# Designing an antibody against a Bacillota helix-turn-helix transcriptional regulator

Target sequence: MKPRTWLKDYRSHFNYTQNDMAELLGIAVTTYASYEQGHRTPKVSSAKRYAQKMNINWSYFFTDDVRISYHNNKKEVTA

Starting antibody Fv, numbered sequentially along each chain: VH: QVQLQESGPGLVAPSQSLSITCTVSGFSLTQYIINWVRQPPGKGLEWLGMINQFGRTSYNSALKSRLSISKDNSKSQVFLKMNSLHTDDTARYYCARLDLFYFQYWGQGTTLTVSS VL: DIVLTQSPASLSASVGETVTITCRASGNIYGILAWYQQKQGKSPQLLVYSASNLADGVPSRFSGSGSGTQYSLKINSLQPEDFGSYYCQHLSSPITTFGGGTKLEIK

A model of the two together, with the target as the first chain:
């Protein structure tokens, strides 16, 4: 599986570790690490919650060559 | 209502240390990153450093050896400390809340004068 | 570290004119750029975020544009309240950088 390097890029902007990301998203660090390495993919409903907290487009979790476009969360809220 | 307010000593002698406090209200320091920015009289904005929700810091590389940022989440306070002050450190010091990649909320700033 | 170079450093213009201020990045910043206005004696105020989005309450005569390493702030039909200083800003890994500023003065 292809690593989601955009996740590592995202967290580096804020000096977050994988543990910090896991805490931010409310998930186990092993689960977060598997998303970052591309071994697992979150369900759409989970991706939407994570994207809200991260202020990003939830579709990035399902897109291979993600490059940039960080958005204000208020513009991306779908629920 | 989101507010940030800086407080500091106003006047400090060279070679001494600075301590400035940013008191926040309307949000939790466990959920937001706070940055410090200064502005010498008549000059531009200079980023000093930040502290994230988890207490990790990052600093302006030119000033890193003299800077320390810390916080007390329970008191809603962020602290900027700077050692070995020069007259060039005379500036208005701001704290600002980071929202995504930008600063929507700023304190009004507090002036530090470094003078013998 | 990304360096932001603003130009011009100062600019004189008349009410009603249109002006453009530029910000050049030393490397690709992928649209992660904000513009701030600072009036004399006041804190900076966010004008534009993500290169082209106006912050709440900012008049439509302001617009931001650009991509890659080249960004611009345009002010159409200058008003008296628009005179002051303007700064661009970028956040990368987790270093924040400001441009050197542009002082916009009345002619």
């Amino acid at each position: 599986m292809k690593p989601r390097t955009w996740l590592k890029d995202y967290r580096s902007h804020f000096n977050y570790t994988q543990n910090d990301m896991a805490e931010l998203l409310g998930i186990a660090v092993t689960t977060y690490a598997s998303y970052e390495q591309g071994h697992r993919t979150p369900k759409v409903s989970s991706a939407k919650r994570y994207a809200q907290k991260m202020n990003i487009n939830w579709s990035y979790f399902f897109t291979d060559d993600v490059r940039i476009s960080y958005h204000n969360n208020k513009k991306e809220v779908t629920a | 209502q989101v507010q940030l307010q800086e407080s500091g000593p106003g006047l400090v002698a060279p070679s001494q240390s600075l301590s400035i406090t940013c008191t926040v209200s309307g949000f939790s320091l466990t959920q937001y990153i706070i940055n410090w920015v200064r502005q010498p009289p008549g000059k531009g904005l200079e980023w000093l450093g930040m502290i994230n929700q988890f207490g990790r810091t990052s600093y302006n590389s030119a000033l890193k050896s003299r800077l320390s940022i810390s916080k007390d989440n329970s008191k809603s306070q962020v602290f900027l400390k700077m050692n070995s002050l020069h007259t060039d450190d005379t500036a208005r010091y701001y704290c600002a809340r980071l929202d995504l990649f930008y600063f929507q909320y700023w304190g009004q700033g507090t002036t530090l004068t470094v003078s013998s | 570290d990304i360096v932001l170079t603003q130009s011009p450093a100062s600019l004189s213009a008349s009410v009603g004119e249109t002006v453009t201020i530029t910000c050049r990045a030393s490397g690709n910043i992928y649209g992660i750029l904000a513009w701030y206005q600072q009036k004399q004696g006041k804190s900076p105020q966010l004008l534009v975020y993500s290169a082209s989005n106006l912050a709440d309450g900012v008049p439509s005569r302001f617009s931001g544009s650009g991509s890659g390493t080249q960004y611009s702030l345009k002010i159409n039909s200058l008003q008296p309240e628009d005179f002051g200083s303007y700064y661009c800003q970028h956040l990368s890994s987790p270093i924040t950088t400001f441009g050197g500023g542009t002082k916009l003065e009345i002619k």

Every structure and binding outcome here is a computer prediction, with nothing measured in the lab.

## Heavy R56Y, light Y49S and light L91Y

What happens when these three changes enter the starting design?

Prediction: Computed binding goes down sharply, and the starting design remains the current lead. Heavy R56, in CDR-H2, had formed a salt bridge with target D20, which uncharged tyrosine cannot do. Light Y49, in the framework, had rested against target N72 and K75, while light L91 only grazed the target. With no reliable pose for the variant, the cause stays open.

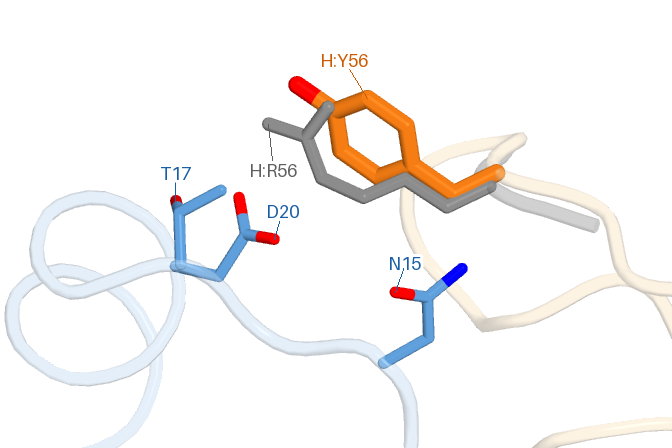
Heavy R56Y is overlaid on the earlier pose near target N15, T17 and D20, with the old side chain gray, the new one orange and target residues blue. These views use one predicted model apiece and draw its polar contacts as dashes; only those that persist from model to model count as bonds in the text.

## Light P94A

How does alanine compare with proline in CDR-L3?

Prediction: Computed binding goes up, making this the current lead. Alanine keeps proline's contact with target N15 and adds backbone hydrogen bonds with target S12 and H13. Proline lacks a backbone NH and restricts the loop's shape, so replacing it probably frees the backbone to pair with the target's.

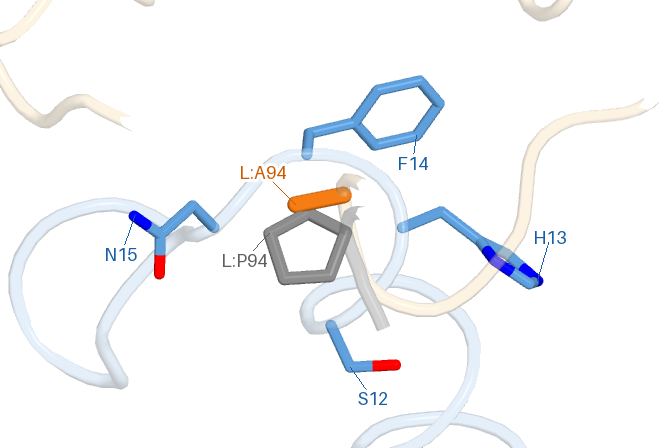
Light P94A is shown with target S12, H13, F14 and N15.

## Light S50T and N53T

What do two threonines do in CDR-L2?

Prediction: Computed binding holds about steady, and neither change is kept. Light T50 settles against target H71, which serine only brushed, while light T53 loses asparagine's faint contact with target N72 and N73. These small shifts may offset each other or simply matter little.

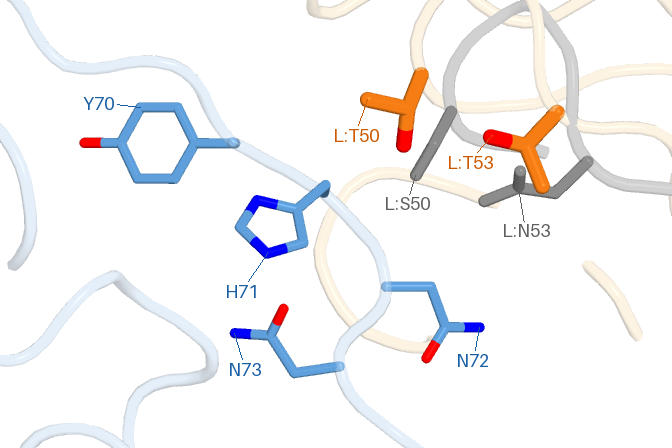
Light S50T and N53T appear beside target Y70, H71, N72 and N73.

## Heavy D99N and F101S

What follows from removing a charge and an aromatic ring from CDR-H3?

Prediction: Computed binding goes up, and both changes join the current lead. Heavy S101 gives up phenylalanine's packing against target H13 and F14, but the pose shifts. Heavy L100 gains a backbone hydrogen bond to target H13, light L91 packs against that histidine, and heavy M50 reaches target N15. The smaller serine may allow this fit, and heavy N99 may ease repulsion near target E76. Neither change is tested alone.

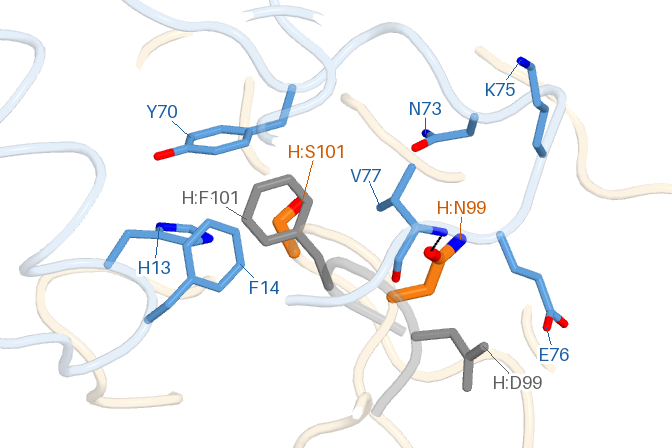
Heavy F101S and D99N are drawn with target residues including H13, F14, Y70 and E76.

## Heavy F54M, heavy Y102T and light Y49W

How does reshuffling the aromatic side chains play out?

Prediction: Computed binding goes down, so the lead stands. In CDR-H2, heavy M54 still touches target Y16 and D20 but loses phenylalanine's contact with E23. Heavy T102 gains a hydrogen bond to target N72, and light W49 lies against target H71, N72 and N73. Losing the flat ring at heavy 54 may outweigh these gains, though any of the changes could be responsible.

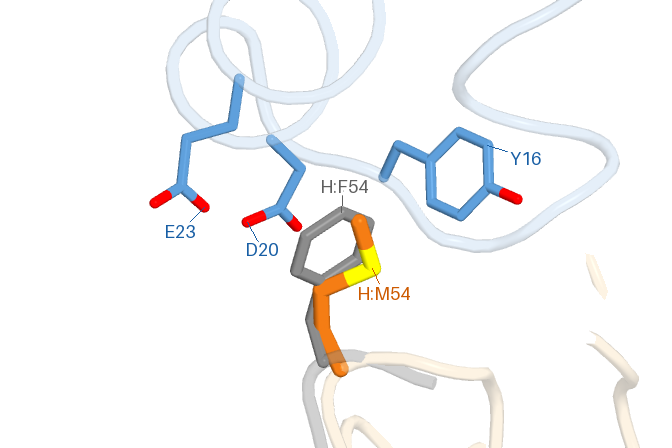
Heavy F54M is shown beside target Y16, D20 and E23.

## Heavy F54Y and light Y49R

What about a hydroxyl on the heavy-chain ring and a positive charge in the light framework?

Prediction: The pair sends computed binding down steeply and is dropped. Heavy Y54 touches target Y16, D20 and E23 just as phenylalanine does. Light R49, like the tyrosine before it, hardly reaches the target, and heavy S101 gains a hydrogen bond to target H13. The contacts do not explain the fall.

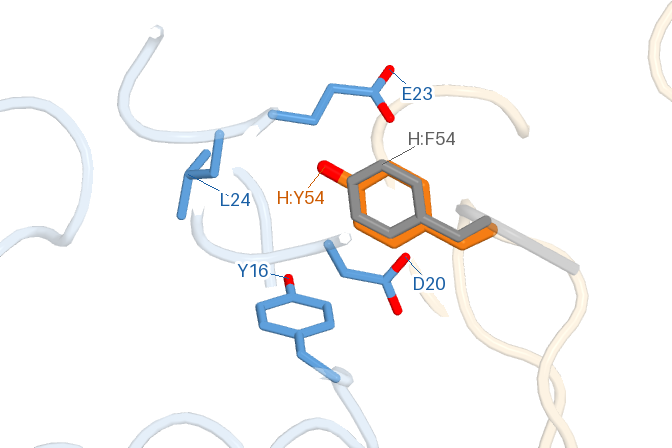
Heavy F54Y appears with target Y16, D20, E23 and L24.

## Heavy Y32N, heavy F54H and light S93Y

Where does this trio, spread over three loops, take the design?

Prediction: Computed binding goes far down, leaving the lead unchanged. Heavy H54 loses target E23, and heavy N32 loses tyrosine's slight contact with the target's tail. Light Y93 packs against target S12, while hydrogen bonds are both gained and lost elsewhere. Every replacement for heavy F54 has accompanied a decline, suggesting that phenylalanine suits the site, but none came alone.

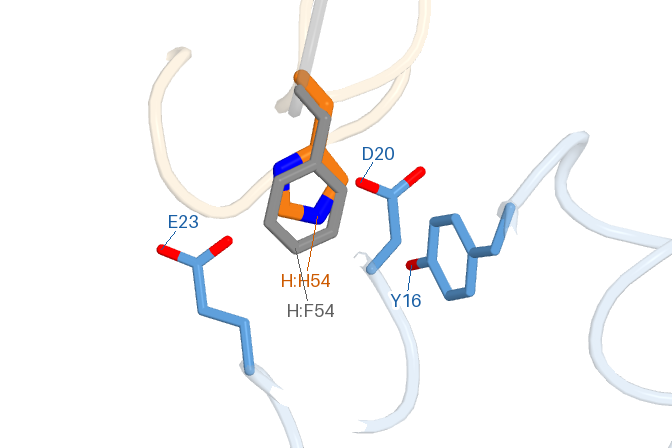
Heavy F54H is drawn next to target Y16, D20 and E23.

## Heavy R56K, heavy L100M and light N53R

How do lysine, methionine and arginine fare at these loop positions?

Prediction: Up goes computed binding, and all three enter the current lead. Heavy K56 preserves the salt bridge with target D20. Heavy M100 keeps leucine's backbone bond to target H13 and its contact with Y70, trading V77 for F14 and N55. Light R53 hydrogen-bonds to target H71, which asparagine only skimmed, and heavy F54 now reaches target L24. The reach of methionine and arginine plausibly helps, though the credit cannot be divided.

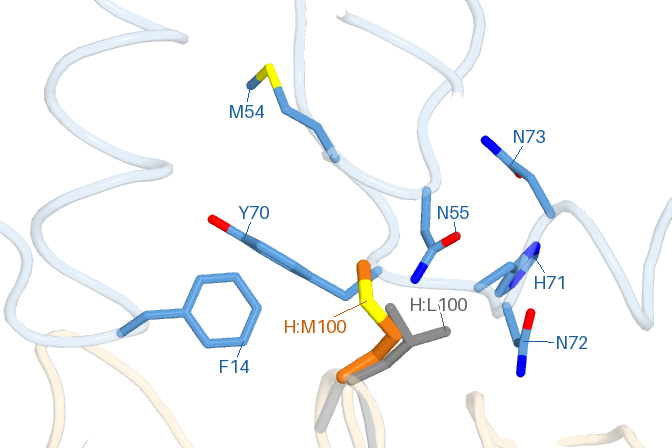
Heavy L100M is shown with target residues including F14, N55 and Y70.

## Heavy K56R, heavy S101T and light Y49V

What if arginine returns alongside two small, branched side chains?

Prediction: Computed binding goes down, and the lead stays. Heavy R56 keeps the salt bridge to target D20, but heavy F54 loses target L24. Heavy T101 presses on target Y70, which serine scarcely touched. Light V49 forfeits the hydrogen bond that tyrosine now makes to target E76. Crowding at heavy 101 is one possible, untested cause.

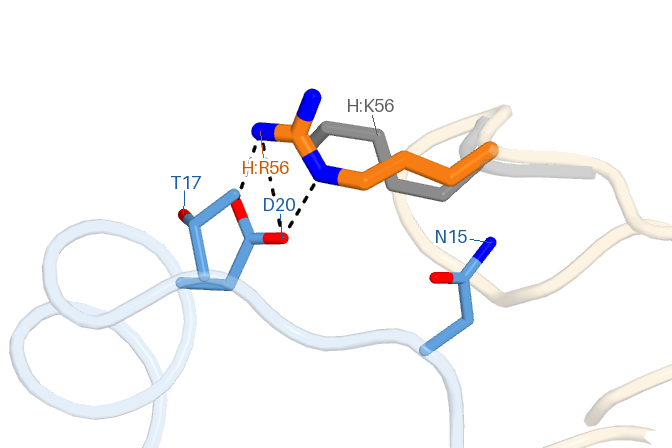
Heavy K56R appears near target N15, T17 and D20.

## Heavy T57D and light Y30F

Does adding an acid to CDR-H2 and removing a hydroxyl from CDR-L1 matter?

Prediction: There is little change in computed binding, and the pair is left out. Heavy 57 bonds to target N15 through its backbone, which aspartate can do as well as threonine. Light F30 rests on target R67 as tyrosine does, so the hydroxyl seems dispensable.

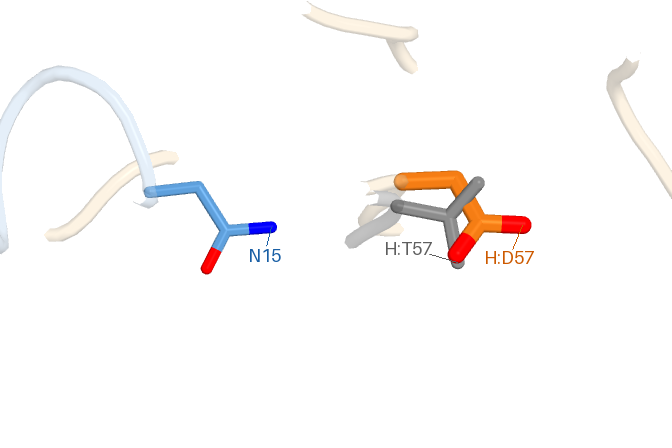
Heavy T57D is shown beside target N15.

## Heavy K56R and Q104A

How does arginine do when paired with an alanine in CDR-H3?

Prediction: Computed binding stays roughly level, so the lead is retained. Heavy R56 again pairs with target D20, and heavy 104 has little contact with the target either way. Heavy F54 loses target L24 as heavy Y102 gains target H71. Either positive residue seems acceptable at heavy 56, pointing to the other changes in the earlier K56R design as the likelier problem.

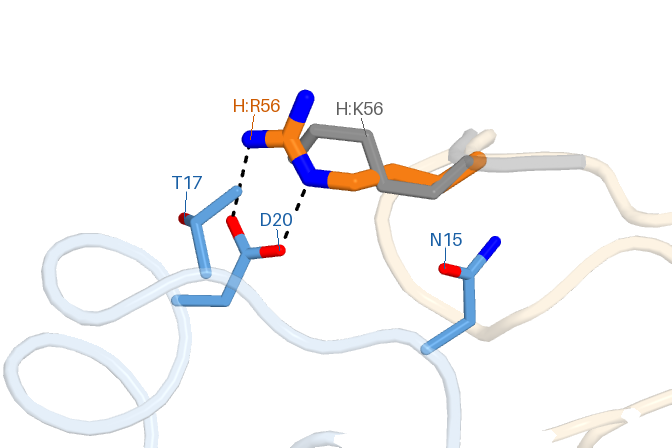
Heavy K56R is drawn with target N15, T17 and D20.

## Light Y49L

What does leucine alone do at this framework position?

Prediction: Computed binding is essentially unmoved, and the lead keeps tyrosine. Leucine loses both the hydrogen bond and the packing with target E76, so that contact appears to contribute little. Its loss is therefore unlikely, by itself, to explain the decline in the light Y49V design.

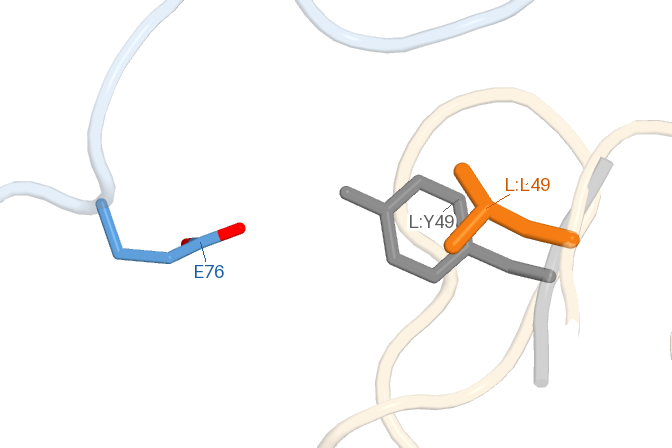
Light Y49L appears with target E76.

## Heavy S58D, heavy N99F and light Y49G

What comes of introducing an acid, a bulky ring and a glycine together?

Prediction: Computed binding goes down heavily, and all three are discarded. Heavy S58 and N99 had only fleeting contact with target N15 and N72, respectively, while light Y49 bonded to target E76. No trustworthy pose emerges. Phenylalanine might crowd CDR-H3, or glycine might loosen the framework, but these are guesses.

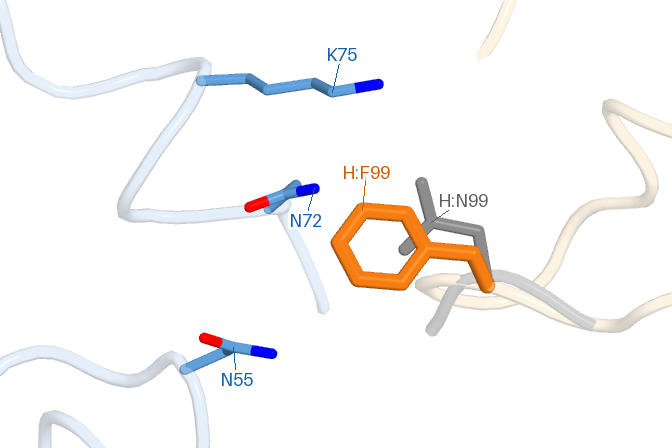
Heavy N99F is overlaid on the earlier pose near target N55, N72 and K75.

## Heavy N52Q and S58R

How does CDR-H2 respond to two longer side chains?

Prediction: Computed binding goes down by a wide margin, and the lead holds. Heavy N52 had hydrogen-bonded to the backbone of target F14 and N15 and packed against Y16. Glutamine's extra carbon could misplace the amide, or arginine could crowd the spot near target N15. The modelled pose is too uncertain to tell.

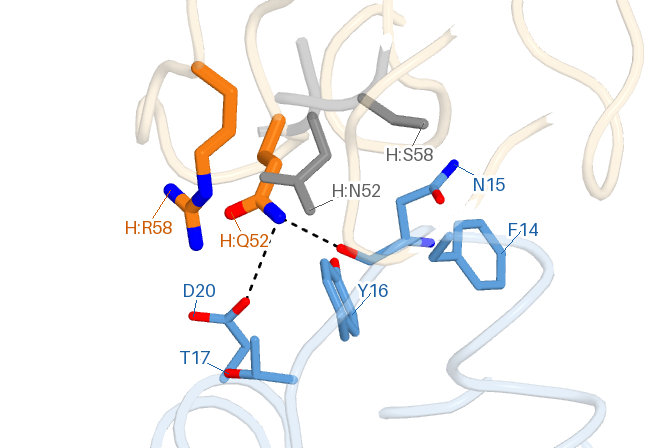
Heavy N52Q and S58R are shown with target F14, N15, Y16, T17 and D20.

## Heavy N52P and light I32L

What is the effect of proline in CDR-H2 with leucine in CDR-L1?

Prediction: A large drop in computed binding leaves the lead in place. Proline cannot donate the hydrogen bonds that heavy N52 gave the target backbone, and leucine may fit target Y70 differently from light I32. Again there is no dependable pose. Both designs that replace heavy N52 fare poorly, suggesting that it is an anchor, though each includes another change.

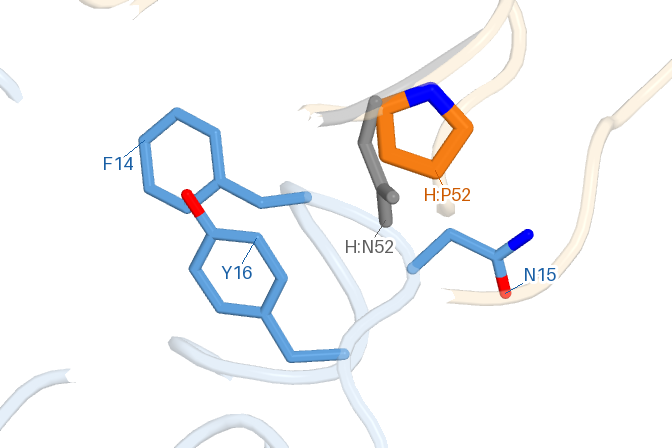
Heavy N52P is overlaid on the earlier pose beside target F14, N15 and Y16.

## The final design

The best design overall carries heavy R56K, D99N, L100M and F101S with light N53R and P94A. Its computed binding is far above that of the start, and its interface is predicted with confidence.

Final sequence: VH: QVQLQESGPGLVAPSQSLSITCTVSGFSLTQYIINWVRQPPGKGLEWLGMINQFGKTSYNSALKSRLSISKDNSKSQVFLKMNSLHTDDTARYYCARLNMSYFQYWGQGTTLTVSS VL: DIVLTQSPASLSASVGETVTITCRASGNIYGILAWYQQKQGKSPQLLVYSASRLADGVPSRFSGSGSGTQYSLKINSLQPEDFGSYYCQHLSSAITTFGGGTKLEIK

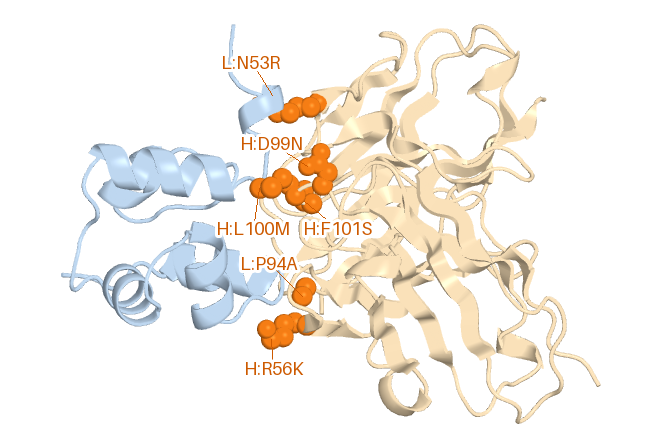
The final complex shows the target in pale blue, the binder in pale orange and the side chains that differ from the start as orange spheres.

## What this target wants

The predictions favor a binder that hydrogen-bonds along target S12 through Y16. That means asparagine at heavy 52, glutamine at heavy 53, and available backbone at heavy 57, heavy 100 and light 94, where alanine outperforms proline.

They also favor hydrophobic cover for target F14 and Y70, supplied by heavy I33, L98 and M100 and light I32, with a small serine at heavy 101. Phenylalanine at heavy 54 suits the patch around target Y16, E23 and L24, and either lysine or arginine at heavy 56 pairs with target D20. At the edges, light R53 meets target H71 and an aromatic ring at light 30 meets target R67.

The changes to avoid, on evidence from combined changes only, are replacing heavy N52 or F54 and removing the positive charge at heavy 56. Light 49 tolerates leucine, but every other replacement there appears in a design with weaker predicted binding.